# Designing a minibinder against nucleoid-associated protein HI_0442

The target is nucleoid-associated protein HI_0442, or possibly one domain of it.

Target sequence: MFGKGGLGGLMKQAQQMQEKMQKMQEEIAQLEVTGESGAGLVKITINGAHNCRRIDIDPSLMEDDKEMLEDLIAAAFNDAVRRAEELQKEKMASVTAGMPLPPGMKFPF

Starting binder sequence: SPPMTRRELRELARKGIEFLEELREKFEELMEALEDLIEDADDEDERAEYKAESIAAQLLYQYIRFSSQVKIASLRRQAARAA

Folding the sequences together gives this model.
């Protein structure tokens, strides 16, 4: 631990953290997020590995402007990617539980 | 439980920043101590052990810093919504 007065154990702690992070990454790869555009007219669902699982397009878009549809699909995908990245960041940051800190320090959260 | 007020969220974010400043200082002290131990090591096995501890300390510090920064950003977003 930080500032404990003796050395040793930091490698074990780092290894435990890396194992937790790897496990979390595997879980994130399976989680799904849905991006949207056009107030929900296009929805794209991807997982944490960015594999597309489903595209939902409101039928009203199929009879109209092709370029608008293409733009909405791109926007929905980019929204899905943004959401997946935020999910990954938040999940990876949650691995702090039980992490050792230098003596006299506590997480304020 | 009751939601935190904007003031409480801002105060918690400030405490998180103070925590990061203190953590950085203690990490720097540890790194200096490890540098001294590496320099003074009696043999290659002992030196390699201290070098490994230095790498581990860096990984732990970076992760704790990352996690804390994400939480602080979340608290600031929550405070903005509480307005």
């Amino acid at each position: 631990m930080f500032g404990k007065g003796g050395l040793g154990g930091l490698m074990k702690q780092a290894q435990q953290m890396q194992e937790k992070m790897q496990k979390m990454q595997e879980e994130i790869a399976q989680l799904e997020v849905t991006g949207e555009s056009g107030a929900g007219l296009v929805k794209i669902t991807i997982n944490g590995a960015h594999n597309c699982r489903r595209i939902d397009i409101d039928p009203s878009l199929m009879e109209d402007d092709k370029e608008m549809l293409e733009d909405l699909i791109a926007a929905a995908f980019n929204d899905a990617v943004r959401r997946a990245e935020e999910l990954q960041k938040e999940k990876m940051a949650s691995v702090t539980a039980g992490m050792p800190l230098p003596p006299g320090m506590k997480f304020p959260f | 439980s009751p939601p935190m007020t904007r003031r409480e969220l801002r105060e918690l974010a400030r405490k998180g920043i103070e925590f990061l400043e203190e953590l950085r200082e203690k990490f720097e002290e540890l790194m200096e101590a490890l540098e001294d131990l590496i320099e003074d090591a009696d043999d290659e096995d002992e030196r390699a052990e201290y070098k490994a501890e230095s790498i581990a300390a860096q990984l732990l510090y970076q992760y704790i810093r990352f996690s804390s920064q994400v939480k602080i950003a979340s608290l600031r977003r929550q405070a903005a919504r509480a307005a």

Every structure and every effect on binding described here comes from computation, not experiment.

## The target's tail and N-terminal region

True or false: p.Leu12Met/p.Phe19Leu/p.Leu34Met binds the target less tightly than the parent sequence, here the starting design. True, far less tightly by prediction, and no reliable pose emerges. In the binder's first helix, Leu12 grazes the target's tail and Leu34 meets target Leu7. Phe19 lies against tail residues Leu101 and Met105 through Pro108. Losing that broad ring is a plausible cause, though the changes are not separated.

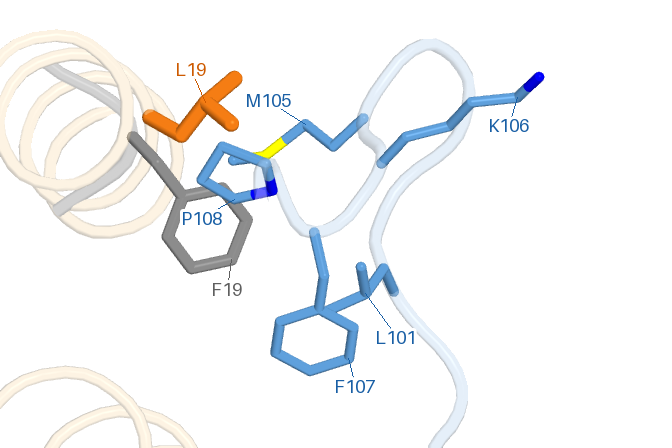
The p.Phe19Leu change, overlaid on the earlier pose, with the old side chain gray, the new one orange and target Leu101 and Met105 through Pro108 blue. Dashes in these pictures mark polar contacts in a single prediction; the discussion ignores those that don't recur across predictions.

Would p.Glu22Gln/p.Ala56Glu be a step backward? Yes, predicted binding worsens sharply. In the parent sequence, Glu22 touches target Met105, while Ala56, in the second helix, sits against target Leu10 and Met11. A longer, charged side chain probably suits that greasy spot poorly, but the mutant has no dependable pose to confirm it.

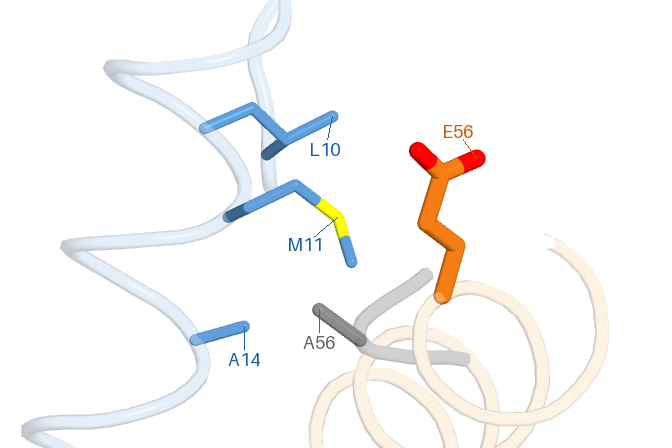
The p.Ala56Glu change beside target Leu10, Met11 and Ala14.

Say what p.Phe19Leu/p.Glu53Ile/p.Phe66Ala does to the interaction. It is predicted to loosen it greatly. Besides shrinking Phe19, the mutant removes Glu53's hydrogen bond to the backbone of target Leu10, and the Phe66 ring that rests on target Lys89, Met92 and Ala93. Any of these losses could matter.

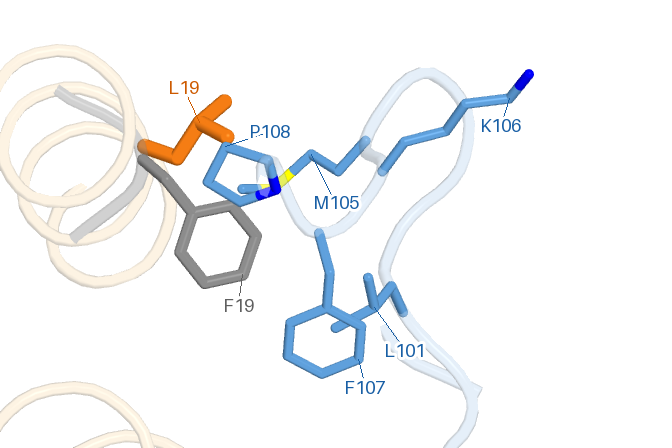
The p.Phe19Leu change, placed on the earlier pose, near target Leu101, Met105 and Phe107.

With p.Gly16Phe, is binding tightened or loosened? Much loosened, by the look of the model, which finds no convincing arrangement. Binder Gly16, in the first helix, only brushes target Pro108 and Phe109. A ring here may take up room the tail needs, so a light contact need not mean a fillable gap.

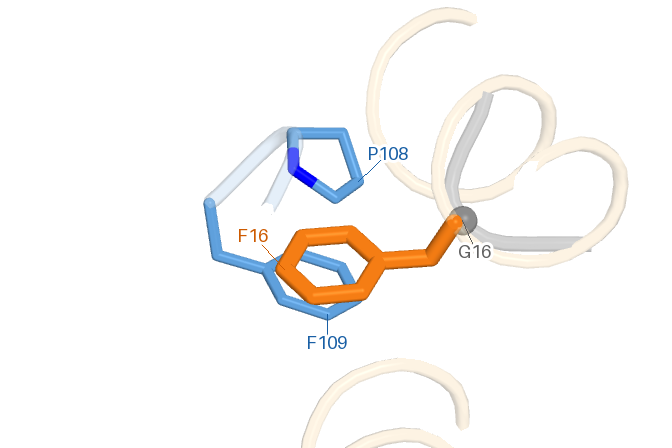
The p.Gly16Phe change, superimposed on the earlier pose, by target Pro108 and Phe109.

## The binder's second helix

Does p.Ile55Glu/p.Ser67Leu improve binding? Yes, according to the prediction. Ser67 touches target Ala93 and Thr96, hydrogen-bonding to the Ala93 backbone, whereas Leu67 nestles against target Thr96, Met99 and Phe107. Ile55 has no consistent contact, and Glu55 only skims target Met11. Added hydrophobic burial may outweigh the lost bond, although neither change is tested alone.

The pose also moves: binder Leu12 and Phe19 gain target Phe109, while Phe19 releases Leu101 and Lys106. This mutant becomes the parent sequence.

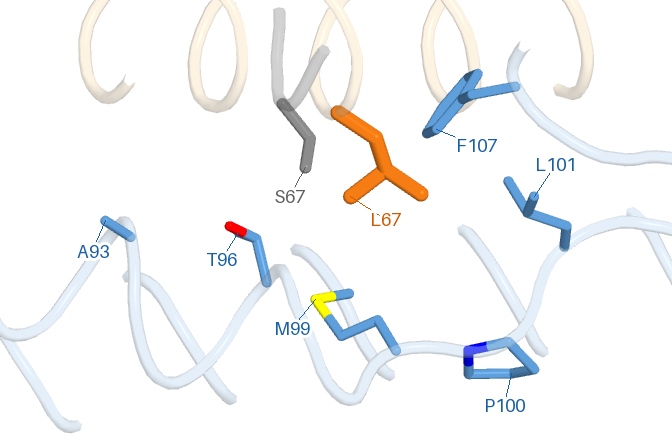
The p.Ser67Leu change among target Ala93, Thr96, Met99 and Phe107.

In deciding what to keep, should we expect p.Leu67Lys/p.Val70Leu to bind worse than the parent sequence? Yes, far worse in the calculation. Lysine brings a charge to the largely nonpolar patch that Leu67 occupies, and leucine enlarges Val70, which lies on target Met92, Ala93 and Thr96. Either burying a charge or crowding could be responsible.

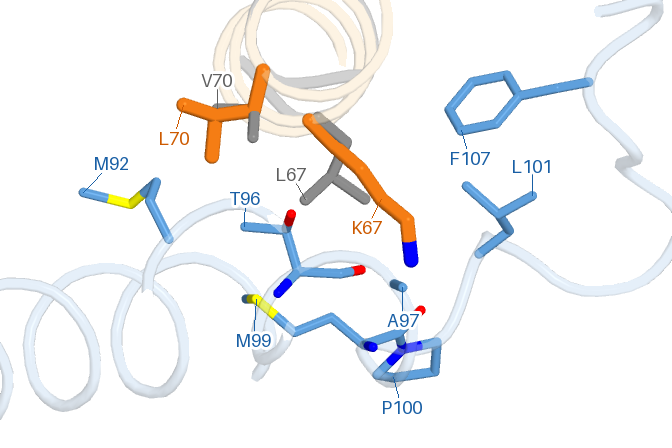
The p.Leu67Lys/p.Val70Leu changes, set on the earlier pose, near target Met92, Thr96, Met99 and Phe107.

True or false: p.Ala56Arg/p.Val70Met binds less tightly than the parent sequence. True, predicted binding is much weaker, with no settled pose. Both changes lengthen compact side chains facing target helices, Ala56 at Leu10 and Met11, and Val70 at Met92, Ala93 and Thr96. One or both sites may lack spare room.

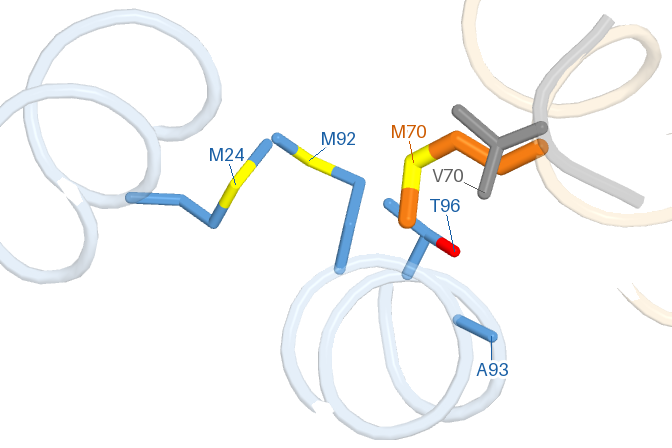
The p.Val70Met change, overlaid on the earlier pose, beside target Met92, Ala93 and Thr96.

Would p.Leu30Phe/p.Ala56Met/p.Leu60Ser be a step backward? Yes, a long one in the model. Binder Leu30 hardly reaches target Met1, but Leu60 covers target Leu10 and Ala14, a nonpolar surface that serine should fill poorly. Methionine at 56 is uncharged but still much larger than alanine. The blame cannot be divided.

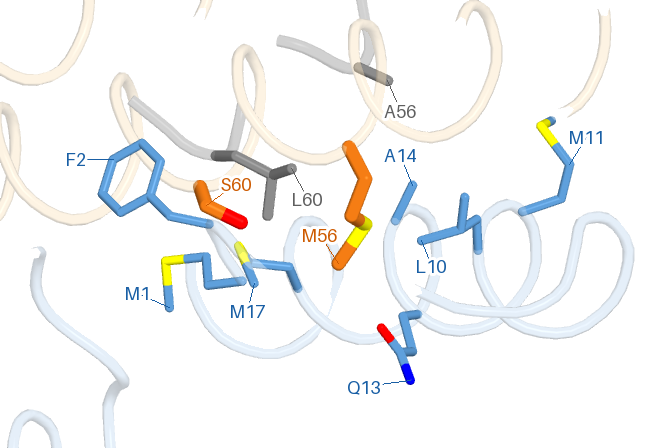
The p.Ala56Met/p.Leu60Ser changes facing target Leu10, Met11 and Ala14.

Say what p.Glu53His does to the interaction. The prediction is a severe loosening, leaving no trustworthy pose. Binder Glu53 now rests against target Leu7. The ring's shape or the lost negative charge may matter, but that contact alone does not explain so large an effect.

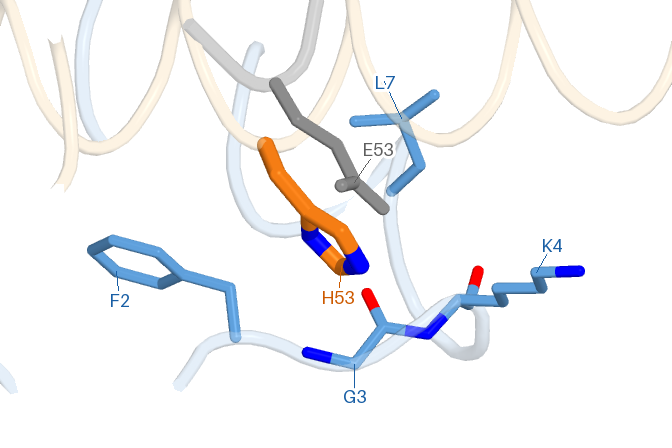
The p.Glu53His change, placed on the earlier pose, near target Phe2, Lys4 and Leu7.

With p.Ala56Met/p.Leu60Asn, is binding tightened or loosened? Loosened considerably, the model suggests. Again the binder sets a larger residue against target Leu10 and Met11, and a polar one against Leu10 and Ala14. The setback recurs without p.Leu30Phe, which points to this pair of positions without singling out either.

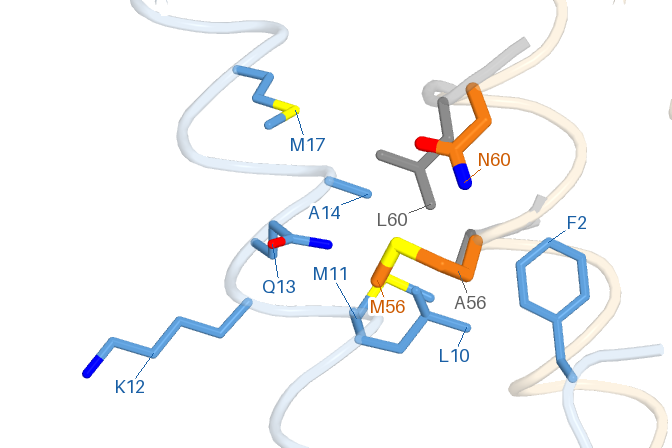
The p.Ala56Met/p.Leu60Asn changes, superimposed on the earlier pose, by target Leu10, Met11 and Ala14.

## Around the target's Phe2 and tail prolines

Does p.Lys26Tyr improve binding? Yes, predicted binding is stronger. Lys26, in the binder's first helix, has no lasting target contact in the parent sequence, while Tyr26 meets target Phe2, Pro102 and Pro103. Aromatic rings stack well on proline, and this one plausibly helps by bridging the target's two ends.

As the pose adjusts, binder Phe19 regains target Leu101 and Lys106 but loses Phe109. Binder Glu22 returns to Met105, and Ala52 and Glu53 leave Leu7. This mutant is the new parent sequence.

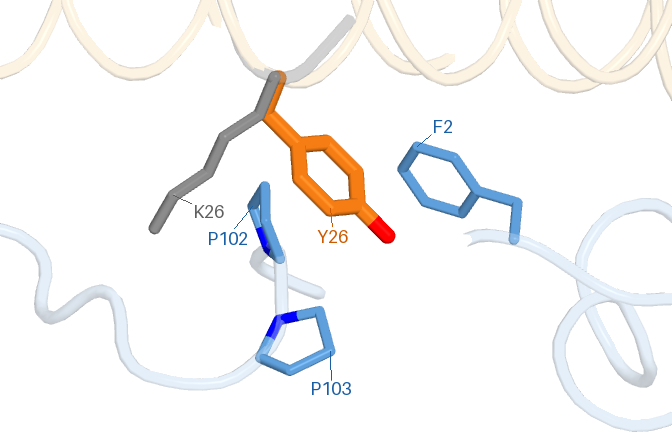
The p.Lys26Tyr change, with the old binder laid onto the new pose, at target Phe2, Pro102 and Pro103.

Should we expect p.Tyr26Phe/p.Ile72Met to bind worse than the parent sequence? Yes, the computed result is much worse and the pose uncertain. Phenylalanine keeps the ring at 26 but drops its hydroxyl, while flexible methionine replaces the branched Ile72 against target Phe109. The contacts do not explain why such modest changes cost so much.

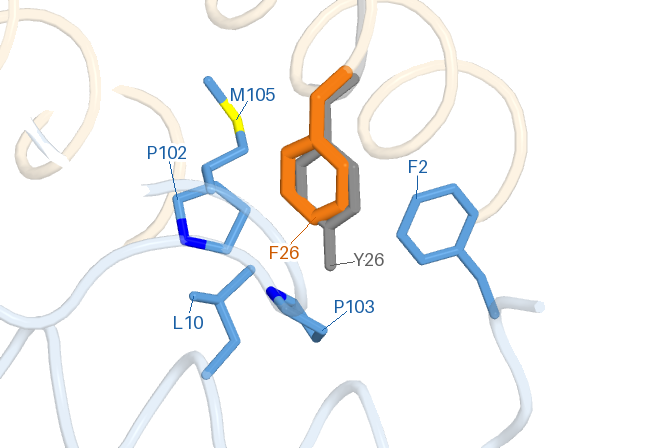
The p.Tyr26Phe change near target Phe2, Pro102 and Pro103.

True or false: p.Tyr26His/p.Leu67Ile binds less tightly than the parent sequence. False; predicted binding is roughly equal. His26 keeps target Pro102 and adds Met105, giving up Phe2 and Pro103. Leu67 now touches target Met21 and Thr96, whereas Ile67 touches Met21, Met92 and Val95. A polar ring and a branched hydrophobe seem acceptable together, though their effects could cancel. The parent sequence stays.

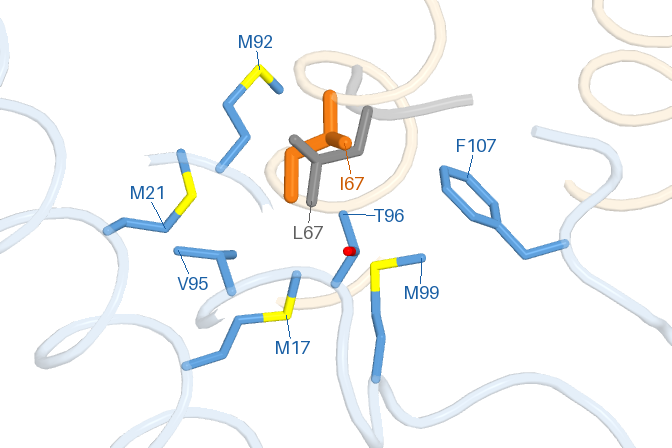
The p.Leu67Ile change among target Met21, Met92, Val95 and Thr96.

Would p.Tyr26Glu/p.Ala56Glu/p.Ser68Val be a step backward? Yes, modelled binding falls steeply. Glutamate replaces both the ring on the target's prolines and the alanine on target Leu10 and Met11. Valine adds bulk where Ser68 just grazes target Phe107 and Phe109. Charges on nonpolar surfaces are a reasonable suspect.

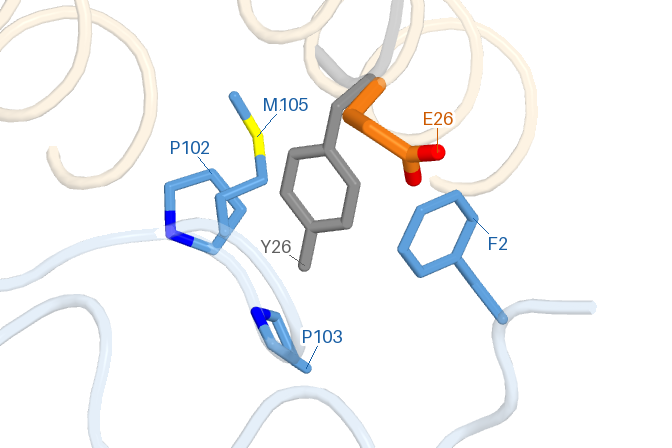
The p.Tyr26Glu change, set on the earlier pose, beside target Phe2, Pro102 and Pro103.

## Contacts along both binder helices

Say what p.Phe27Lys/p.Leu34Tyr/p.Ile64Val does to the interaction. It is expected to loosen it badly. Binder Phe27 lies on target Pro102, Leu34 on Leu7, and Ile64 on Met99 and Leu101. The mutant makes these charged, bulkier and shorter, respectively, and any of the three might spoil the packing.

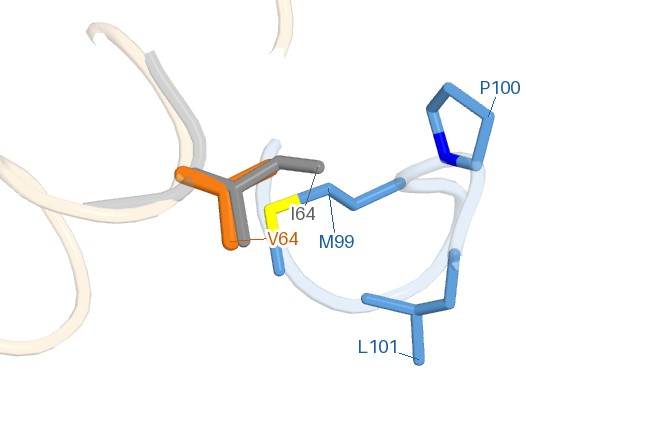
The p.Ile64Val change, overlaid on the earlier pose, by target Met99, Pro100 and Leu101.

With p.Lys71Met, is binding tightened or loosened? Greatly loosened in the prediction, with no credible pose. Lys71, in the binder's second helix, lies against target Phe109. Methionine would seem a natural partner for that ring, so the contact does not account for the result.

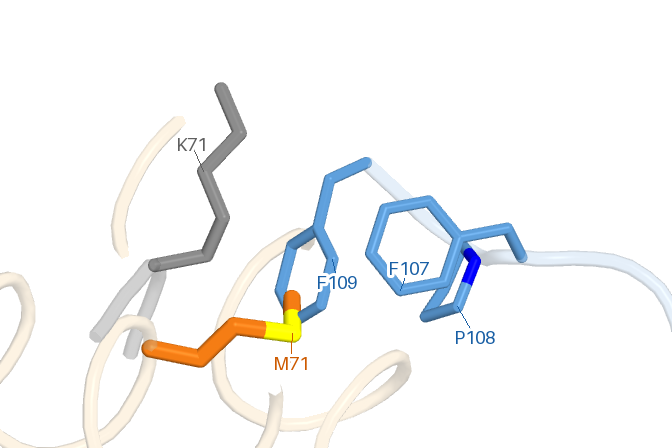
The p.Lys71Met change, placed on the earlier pose, near target Phe107, Pro108 and Phe109.

Does p.Glu22Met/p.Glu53Phe/p.Leu60Val improve binding? No, it makes predicted binding far worse. The binder loses two acids, Glu22 at target Met105 and Glu53 now at Met11. It also shortens Leu60, which spans target Gln13, Ala14 and Met17. Making a surface greasier evidently does not ensure a better fit.

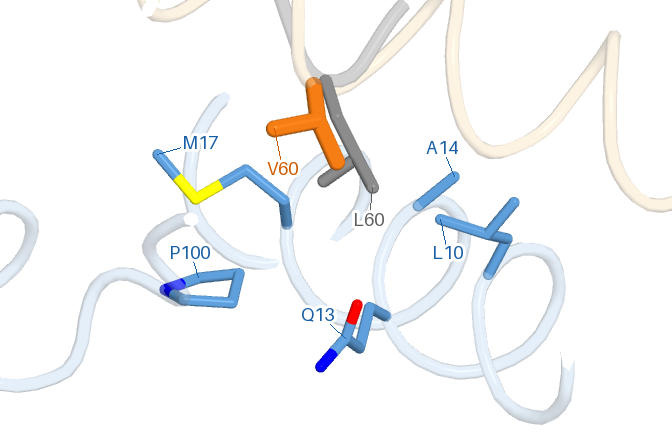
The p.Leu60Val change, superimposed on the earlier pose, facing target Gln13, Ala14 and Met17.

Should we expect p.Phe19Ile/p.Ala56Pro to bind worse than the parent sequence? Yes, much worse by computation. Isoleucine lacks the flat face that Phe19 offers the target's tail. Proline at 56 cannot donate a backbone hydrogen bond and may distort the binder's helix opposite target Leu10 and Met11.

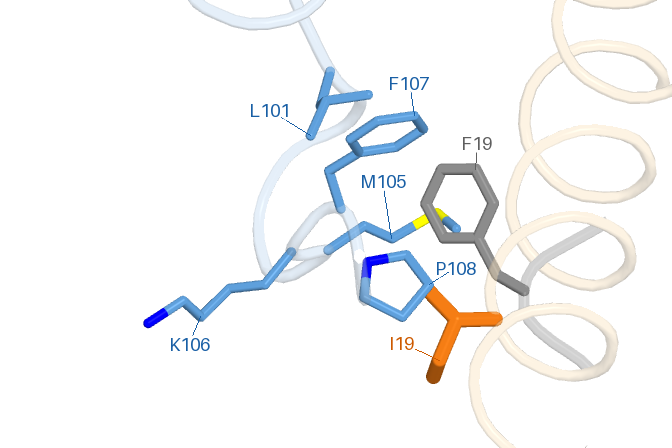
The p.Phe19Ile change, set on the earlier pose, among target Leu101 and Met105 through Pro108.

True or false: p.Glu53Asp/p.Ser68Ala/p.Lys71Met binds less tightly than the parent sequence. False; it is predicted to bind more tightly, and it is carried forward. Met71 keeps target Phe109 and adds Met92 and Phe107. Asp53 touches target Leu10 instead of Met11, while Ala68, like serine, only brushes Phe107 and Phe109. Elsewhere, binder Leu67 gains target Met24 and Met92, and a salt bridge from binder Arg77 to target Glu85 appears as one from binder Glu46 to target Lys4 disappears.

Because p.Lys71Met alone is a large predicted setback, its value apparently depends on one or both companion changes, perhaps through a subtly different seating of the helix.

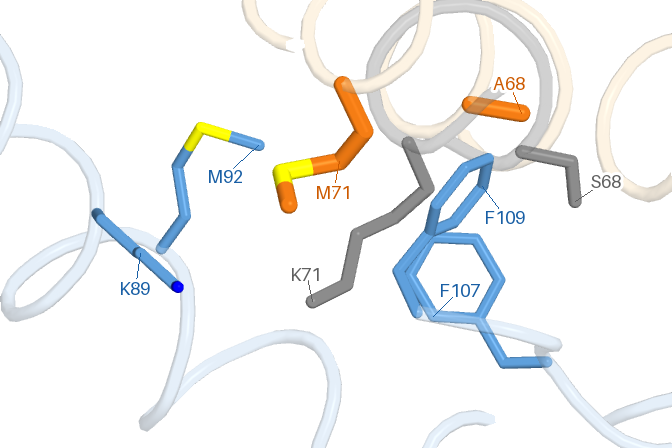
The p.Ser68Ala/p.Lys71Met changes near target Met92, Phe107 and Phe109.

## What the target wants from a binder

The best design is this last mutant, which carries p.Lys26Tyr/p.Glu53Asp/p.Ile55Glu/p.Ser67Leu/p.Ser68Ala/p.Lys71Met. It has a confidently modelled interface and is predicted to bind far better than the starting design.

Final binder sequence: SPPMTRRELRELARKGIEFLEELREYFEELMEALEDLIEDADDEDERAEYKADSEAAQLLYQYIRFLAQVMIASLRRQAARAA

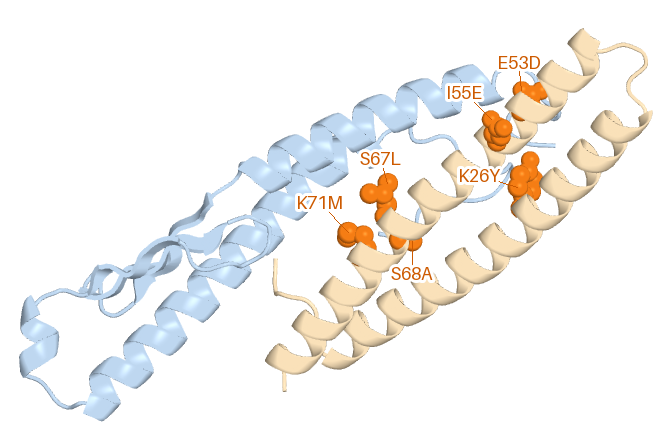
The whole final complex, with the target pale blue, the binder pale orange and side chains that differ from the start as orange spheres.

The predictions favor a closely fitted, mostly hydrophobic face. On the binder's first helix, that means Phe19 against the target's tail and tyrosine at 26 against its prolines, with histidine tolerated there alongside Ile67. On the second, they favor small Ala56 and nonpolar Leu60 against the target's N-terminal helix, and leucine or isoleucine at 67 among its methionines. Ile64, Val70 and Ile72 extend this face, and Met71 joins it in company with Asp53 and Ala68. Position 53 fares best as an acid, while binder Arg77 and Arg81 pair with target Glu85.

The clearest things to avoid, by prediction, are a bulky ring at 16, histidine at 53 and methionine introduced alone at 71. The results also discourage losing the ring at 19, enlarging 56 or 70, shrinking 60 and putting a charge at 67, though these warnings come only from mutants with several changes.